Client: An exposed leucine on a beta strand sits at the heart of this site, on an ACT domain-containing protein from Pseudonocardia. The binder is a nanobody.

The target sequence is: MTAALLPAPTAPDVPEMPDHMSVTVAVTGGLDGVQRVVTLLRGRGYPVRGLTADLADDDTGALGVRLPLTAEEAELLVARLHRLPAVLHATVG

The starting nanobody is: QVQLQESGGGLVQAGGSLRLSCAASGSNFSLLTLGWYRQAPGKEREFVAAIKANLITAYRDSVKGRFTISRDNAKNTVYLQMNSLKPEDTAVYYCAAIVALNFGFLKYWGQGTQVTVSS

Predicted starting complex, target first:
Amino acid sequence: MTAALLPAPTAPDVPEMPDHMSVTVAVTGGLDGVQRVVTLLRGRGYPVRGLTADLADDDTGALGVRLPLTAEEAELLVARLHRLPAVLHATVG
Amino acid sequence: QVQLQESGGGLVQAGGSLRLSCAASGSNFSLLTLGWYRQAPGKEREFVAAIKANLITAYRDSVKGRFTISRDNAKNTVYLQMNSLKPEDTAVYYCAAIVALNFGFLKYWGQGTQVTVSS
């Protein structure tokens, strides 16, 4: 877990904003797998606010995607991601 | 926790076939992404194939067309059919369950089964 035990990034002086969802995506194919996920996100117009990737030596890796979606929209994104062969698994969270 | 046990490895001549099995216990098998990795001596473990809960598959390029992954949810088992085997396929084959979580992913490993392909 790379998330620090710091307080959640909530600030009282931040304007009312939609909750941001995090989606974690396990990919294969190295950077090609990352590219396929990014292509899906861009092609469907997802409002990505954060994107991280950490690629392992065994040709697999994890992407974190942060974006303002409802729970229903996040479930749809996860279902769409699961249809990509390069995506091994995806979850909200 | 999920527990995984591979079987079906062995010695085979080049051009031959083997079928690996991986029995899973202790989890909701039908929801898992399951796959196979392999590791030859002195090399990094590498991805071979995976099958998702929705039955969509992924393969390493070097095995496409020769290897087929499948699952039987009633038996909690994933299979790797390996055809047209080559000496470079020689490795320990590991079954894995793959879970994306917290900006990373977890791999739950079996014990491994040896596959040796002779010339």

How do they meet?

Consultant: Every structure and binding verdict here is a computed prediction, untested by experiment. Numbering runs sequentially along each chain, with no antibody scheme. That leucine is target Leu88, surrounded by binder Thr33, Phe47, Lys52 and Ile98. On one side, the binder's CDR2 loop meets a helix end and the following loop, from target His82 to Val87. On the other, CDR3 lies across the target's sheet.

Client: What does the mutant A53P+V99F+L101G do?

Consultant: Predicted affinity is higher, and all three swaps carry forward. Binder position 53, in CDR2, has no lasting target contact as alanine or proline. In CDR3, Phe99 only brushes target His89, as valine did, while Gly101 grazes target Thr24, Thr91 and now Gly93. These faint contacts don't explain the gain. Proline and glycine may alter the loops' preferred shapes, but no single swap can be credited.

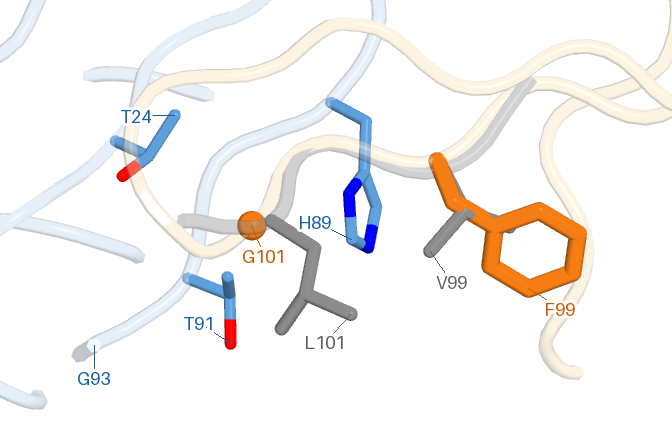
L101G and V99F near target Thr24, His89, Thr91 and Gly93, with old side chains gray, new ones orange and target residues blue. Throughout, dashed lines are the polar contacts of just the one model drawn; some don't hold up in repeat predictions, and the text doesn't count them.

Client: And G104R, in CDR3?

Consultant: It is more likely to bind, by the model, and becomes the best design so far. Arginine, like glycine, only skims target Thr24 and Ala62. Elsewhere, binder Glu44 no longer sits near target Asp57, and binder Tyr37 comes off target Asp58 and Thr60. Relief of repulsion between the acidic Glu44 and Asp57 may contribute.

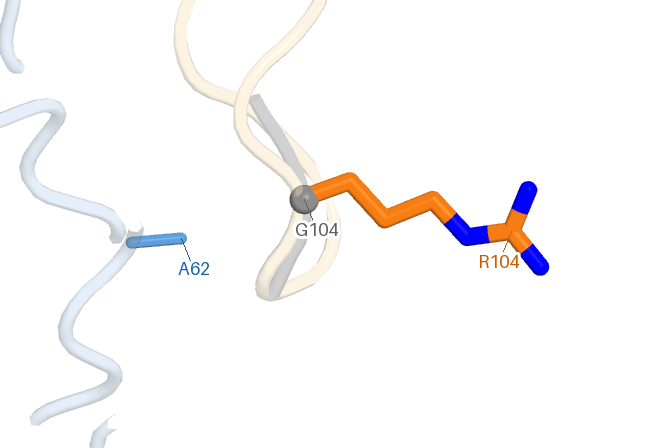
G104R beside target Ala62.

Client: What about L106I, further along that loop?

Consultant: Predicted affinity is about the same, so Leu106 stays. Neither isomer holds a contact with the target, which leaves little for the change in branching to affect.

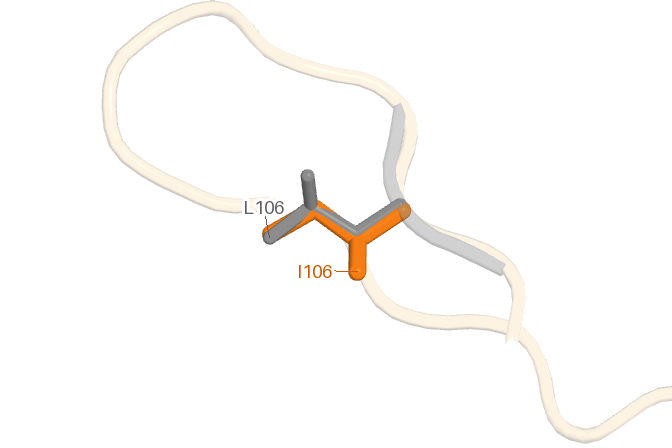
L106I, with no target residue near enough to draw.

Client: How does K52Y, in CDR2, fare?

Consultant: This mutant is far less likely to bind, by the model, and is dropped. Binder Lys52 hydrogen-bonds to the backbone of target His82, Leu84 and Val87, and rests against Val87 and Leu88. Carbonyl oxygens exposed at a helix end suit lysine's charged tip, which a tyrosine ring probably cannot imitate. The mutant has no reliable placement, so its own contacts are unknown.

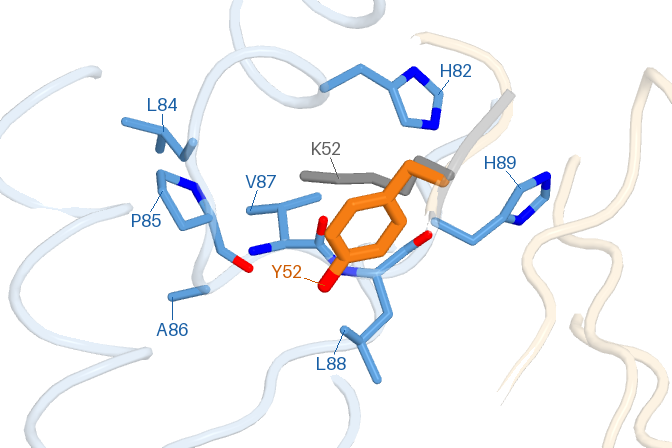
K52Y laid onto the earlier design's pose, by target His82, Leu84, Val87 and Leu88.

Client: And K52L at the same position?

Consultant: Predicted affinity is far lower, and lysine is kept. Leucine still touches target Leu88 but cannot supply the hydrogen bonds. Binder Ile56 also loses target Pro85, and binder Ala100 loses Val25. Binder Tyr37 regains its earlier contacts, while Glu44 is back near target Asp57. This suggests the lysine helps seat the whole nanobody.

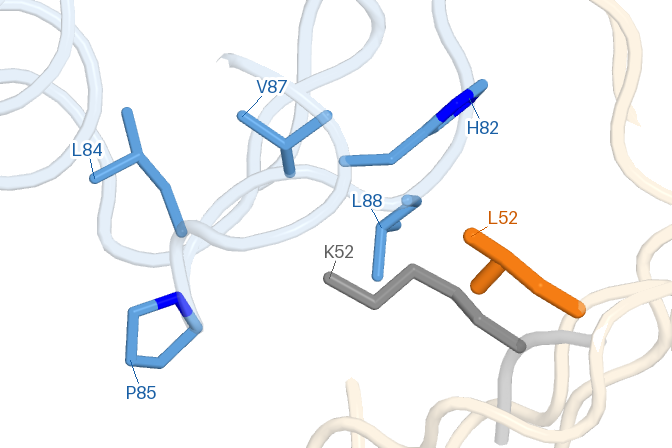
K52L among target His82, Leu84, Pro85, Val87 and Leu88.

Client: What happens with I98S, in CDR3?

Consultant: By the model, binding is much less likely, so Ile98 remains. Isoleucine lies against target Leu88, one hydrocarbon side chain covering another. Small, polar serine would presumably leave that leucine partly bare, although the mutant's position is too uncertain to show it.

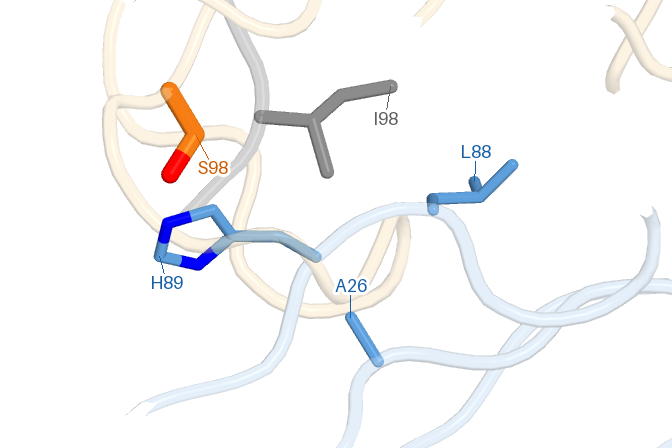
I98S superimposed on the earlier design's pose, near target Ala26, Leu88 and His89.

Client: How about F105M, also in CDR3?

Consultant: Predicted affinity is higher, making this the best design so far. Phenylalanine lay over target Ala26, Thr60, Gly61 and Leu88, and methionine keeps all but Leu88. The contacts alone don't account for the improvement. Possibly a flexible chain fits this patch of small residues more comfortably than a rigid ring.

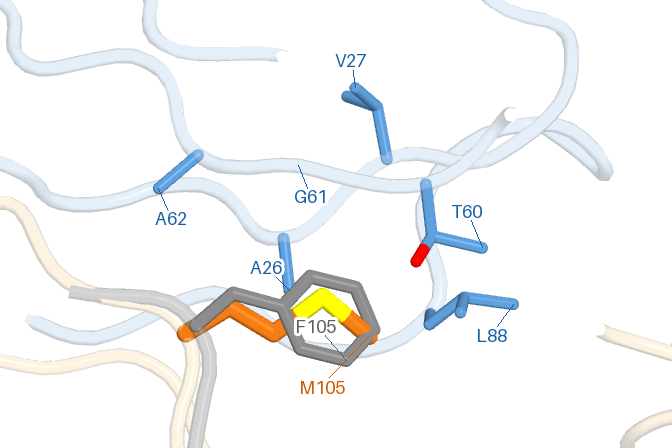
F105M by target Ala26, Thr60, Gly61 and Leu88.

Client: What comes of T33M+T57W+G101S, one swap in each CDR?

Consultant: The mutant is far less likely to bind, by the model, and none of it is kept. Binder Thr33 touches target Leu88 and hydrogen-bonds to its backbone. Methionine keeps the touch and reaches target His89, but forfeits the bond. Binder Trp57 only grazes target Pro85, as threonine did, and Ser101 keeps glycine's faint contacts. The lost bond is a plausible cause, though the swaps aren't separated.

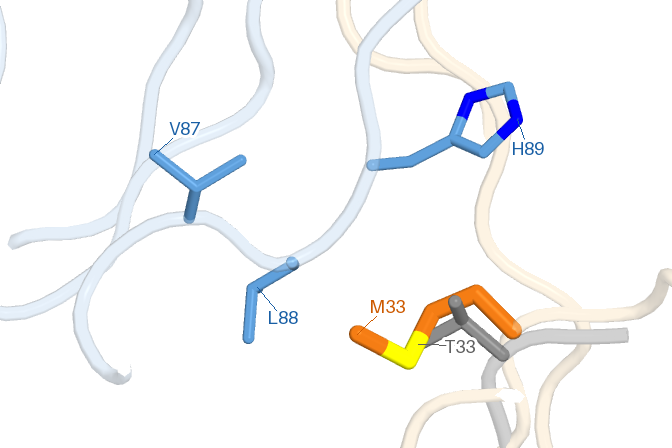
T33M next to target Val87, Leu88 and His89.

Client: And K52L+N102S+K107S?

Consultant: Predicted affinity is much lower, so the best design so far stands. No trustworthy arrangement emerges for this mutant. Beforehand, binder Asn102 bonds through its backbone to target Thr24 and Gly93, and Lys107 merely brushes target Thr60. Losing the Lys52 hydrogen bonds is the likeliest cause, since K52L is harmful alone, but the serines may contribute.

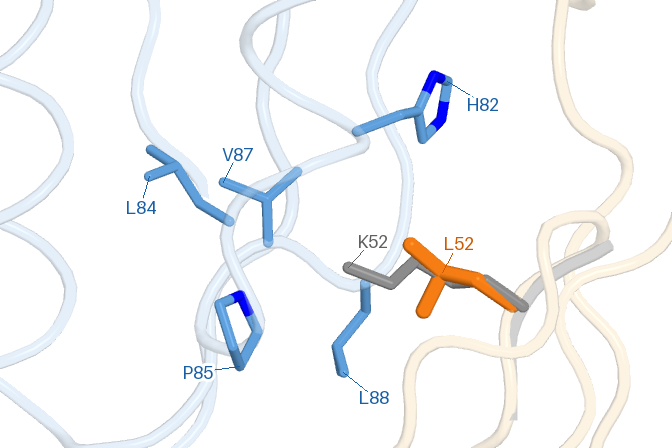
K52L overlaid on the earlier design's pose, with target His82, Leu84, Val87 and Leu88.

Client: What does I56Q do in CDR2?

Consultant: It is about as likely to bind, by the model, and Ile56 is retained. Isoleucine leans on target Arg83 and Pro85. Glutamine keeps Pro85 and hydrogen-bonds to the Arg83 backbone instead. Meanwhile binder Phe99 settles against target His89, and binder Phe47 leaves target Thr28 and Leu88. The gains and losses appear to cancel.

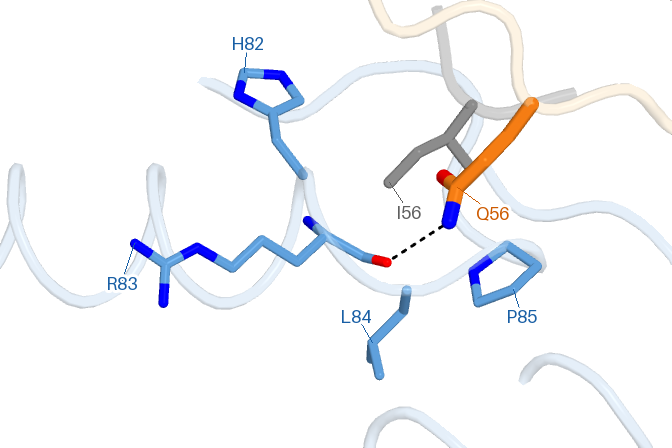
I56Q alongside target His82, Arg83, Leu84 and Pro85.

Client: How does K52M turn out?

Consultant: Predicted affinity is lower, and the swap is discarded. Methionine is long and unbranched like lysine, and still meets target Leu88, yet the bonds to the His82, Leu84 and Val87 backbone vanish. A similar shape seems insufficient without the amino group.

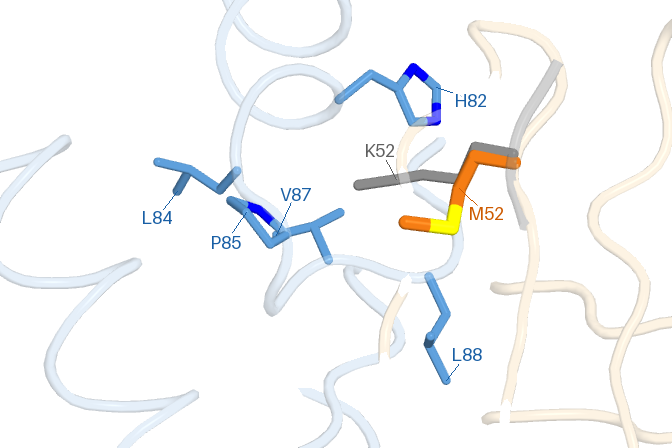
K52M facing target His82, Leu84, Val87 and Leu88.

Client: And T57S, in CDR2?

Consultant: There is no real change in predicted affinity, so Thr57 stays. Both residues only skim target Pro85, and threonine's extra methyl apparently adds little there.

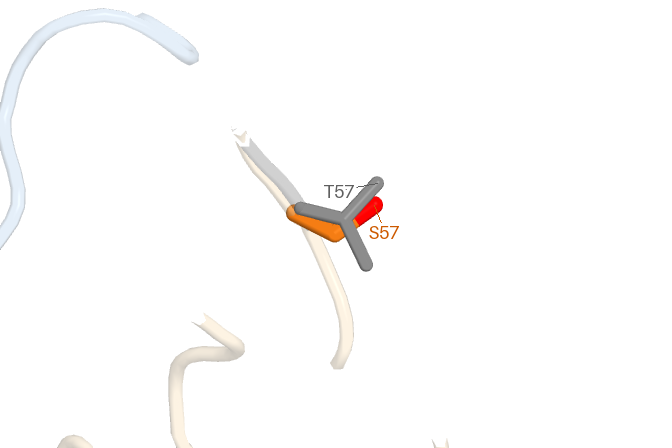
T57S, with no target residue within drawing range.

Client: What about N102R, in CDR3?

Consultant: The model makes it neither more nor less likely to bind, and Asn102 remains. Either residue hydrogen-bonds to target Thr24 and the Gly93 backbone using its own main chain. That probably explains why such a different side chain is tolerated.

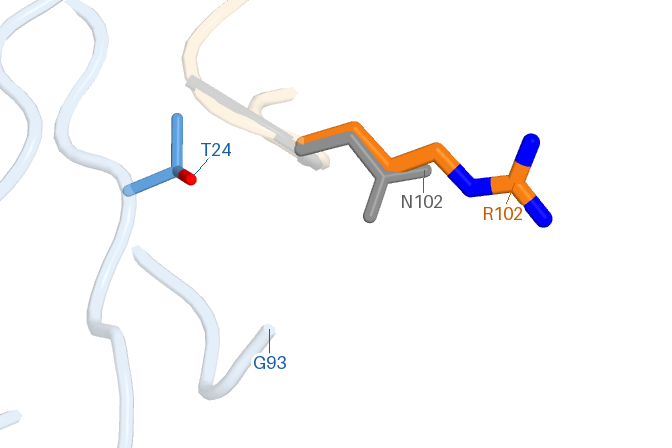
N102R near target Thr24 and Gly93.

Client: What is the result of I98N+G101S+M105W?

Consultant: Predicted affinity is far lower, and all three swaps are left behind. The mutant can't be placed with confidence, so only the old contacts offer clues. Asparagine puts a polar group where binder Ile98 covered target Leu88, echoing I98S. Tryptophan may crowd target Ala26, Thr60 and Gly61, where Met105 lay, and serine removes the flexibility of Gly101. Their shares can't be told apart.

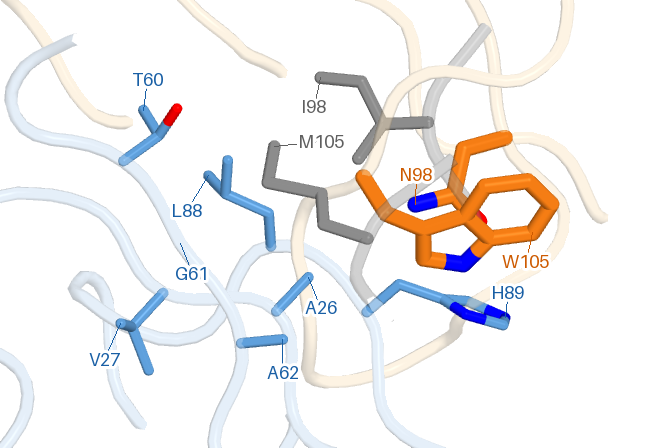
M105W and I98N laid onto the earlier design's pose, by target Ala26, Thr60, Gly61 and Leu88.

Client: And K52L alone, now that the binder carries Met105?

Consultant: It is less likely to bind, by the model, so Lys52 holds its place. Leucine again keeps target Leu88 without the backbone bonds, and binder Ile56 again slips off target Pro85. The penalty is milder than in the earlier background but points the same way.

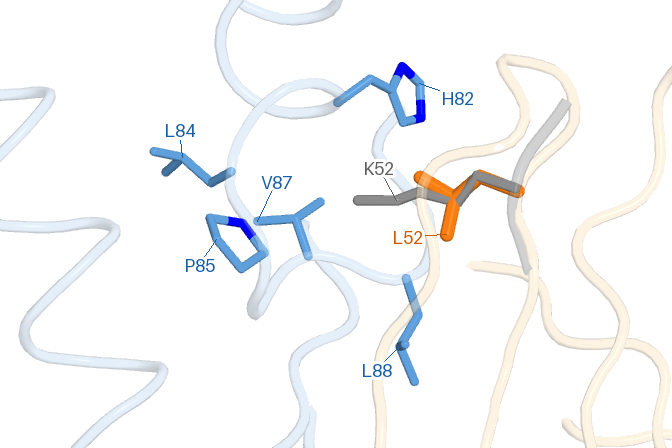
K52L with target His82, Leu84, Pro85, Val87 and Leu88.

Client: How does A100L, in CDR3, do?

Consultant: Much lower predicted affinity is the result, and alanine stays. Binder Ala100 nestles against target Thr24, Val25, Ala26 and His89, and its backbone bonds to His89. Leucine reaches target Ala90 and Thr91 as well, but that bond disappears. So do the backbone bonds from binder Asn102 to target Thr24 and Gly93, and from binder Phe103 to Thr24. The extra bulk probably props CDR3 off the sheet, and new framework contacts with target Asp58 and Thr60 don't compensate.

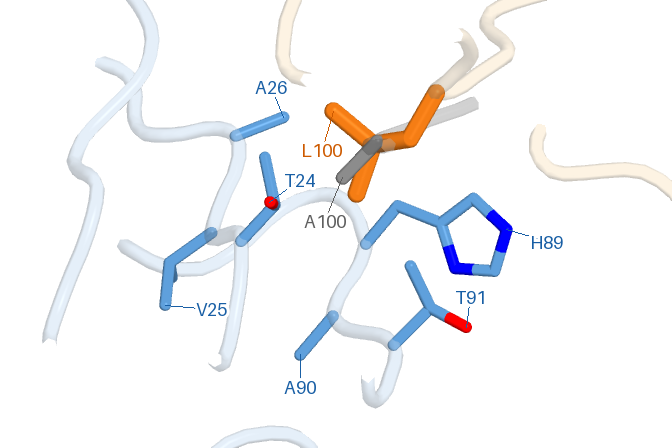
A100L against target Thr24, Val25, Ala26, His89, Ala90 and Thr91.

Client: What about I56L+G101S+N102F?

Consultant: By the model, this mutant is less likely to bind, and it isn't adopted. Binder Leu56 keeps target Arg83 but loses Pro85, and Ser101 remains marginal. Phe102 preserves the backbone bonds and also rests on target Gly93. Binder Tyr37 gains target Thr60, and binder Lys107 forms a salt bridge with target Asp58. With such gains, the contacts don't readily explain the decline. Every mutant containing G101S does worse, but that swap never appears alone.

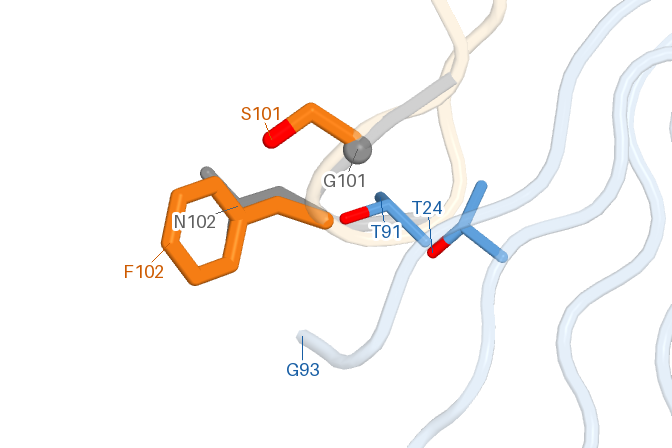
N102F and G101S beside target Thr24, Thr91 and Gly93.

Client: Which design comes out best overall?

Consultant: The one carrying A53P+V99F+L101G+G104R+F105M. Its predicted affinity is far higher than the starting nanobody's, and its interface is modelled with confidence.

Its sequence is: QVQLQESGGGLVQAGGSLRLSCAASGSNFSLLTLGWYRQAPGKEREFVAAIKPNLITAYRDSVKGRFTISRDNAKNTVYLQMNSLKPEDTAVYYCAAIFAGNFRMLKYWGQGTQVTVSS

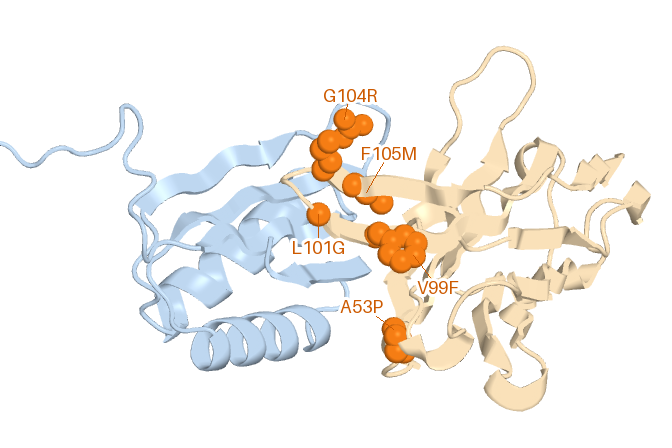
The whole final complex, target pale blue and binder pale orange, with side chains that differ from the start as orange spheres.

Client: So what does this target want from a binder?

Consultant: The predictions favor lysine at binder position 52, bonding to the target backbone at His82, Leu84 and Val87. Leucine, methionine and tyrosine all fall short. They also favor enclosing target Leu88, with hydrophobic binder Ile98 and Phe47 against it and, less certainly, a threonine at 33 bonding to its backbone.

Over the sheet, they favor a small residue at binder position 100, apparently letting the CDR3 backbone bond to target Thr24, His89 and Gly93. Methionine is preferred to phenylalanine at 105, and arginine to glycine at 104, while Pro53, Phe99 and Gly101 are supported only as a set. Binder positions 56, 57, 102 and 106 each tolerate the one swap tried there alone.

The predictions argue against removing the lysine's amino group, making position 98 polar, or adding bulk at 100, where extra contact comes at the cost of backbone hydrogen bonds.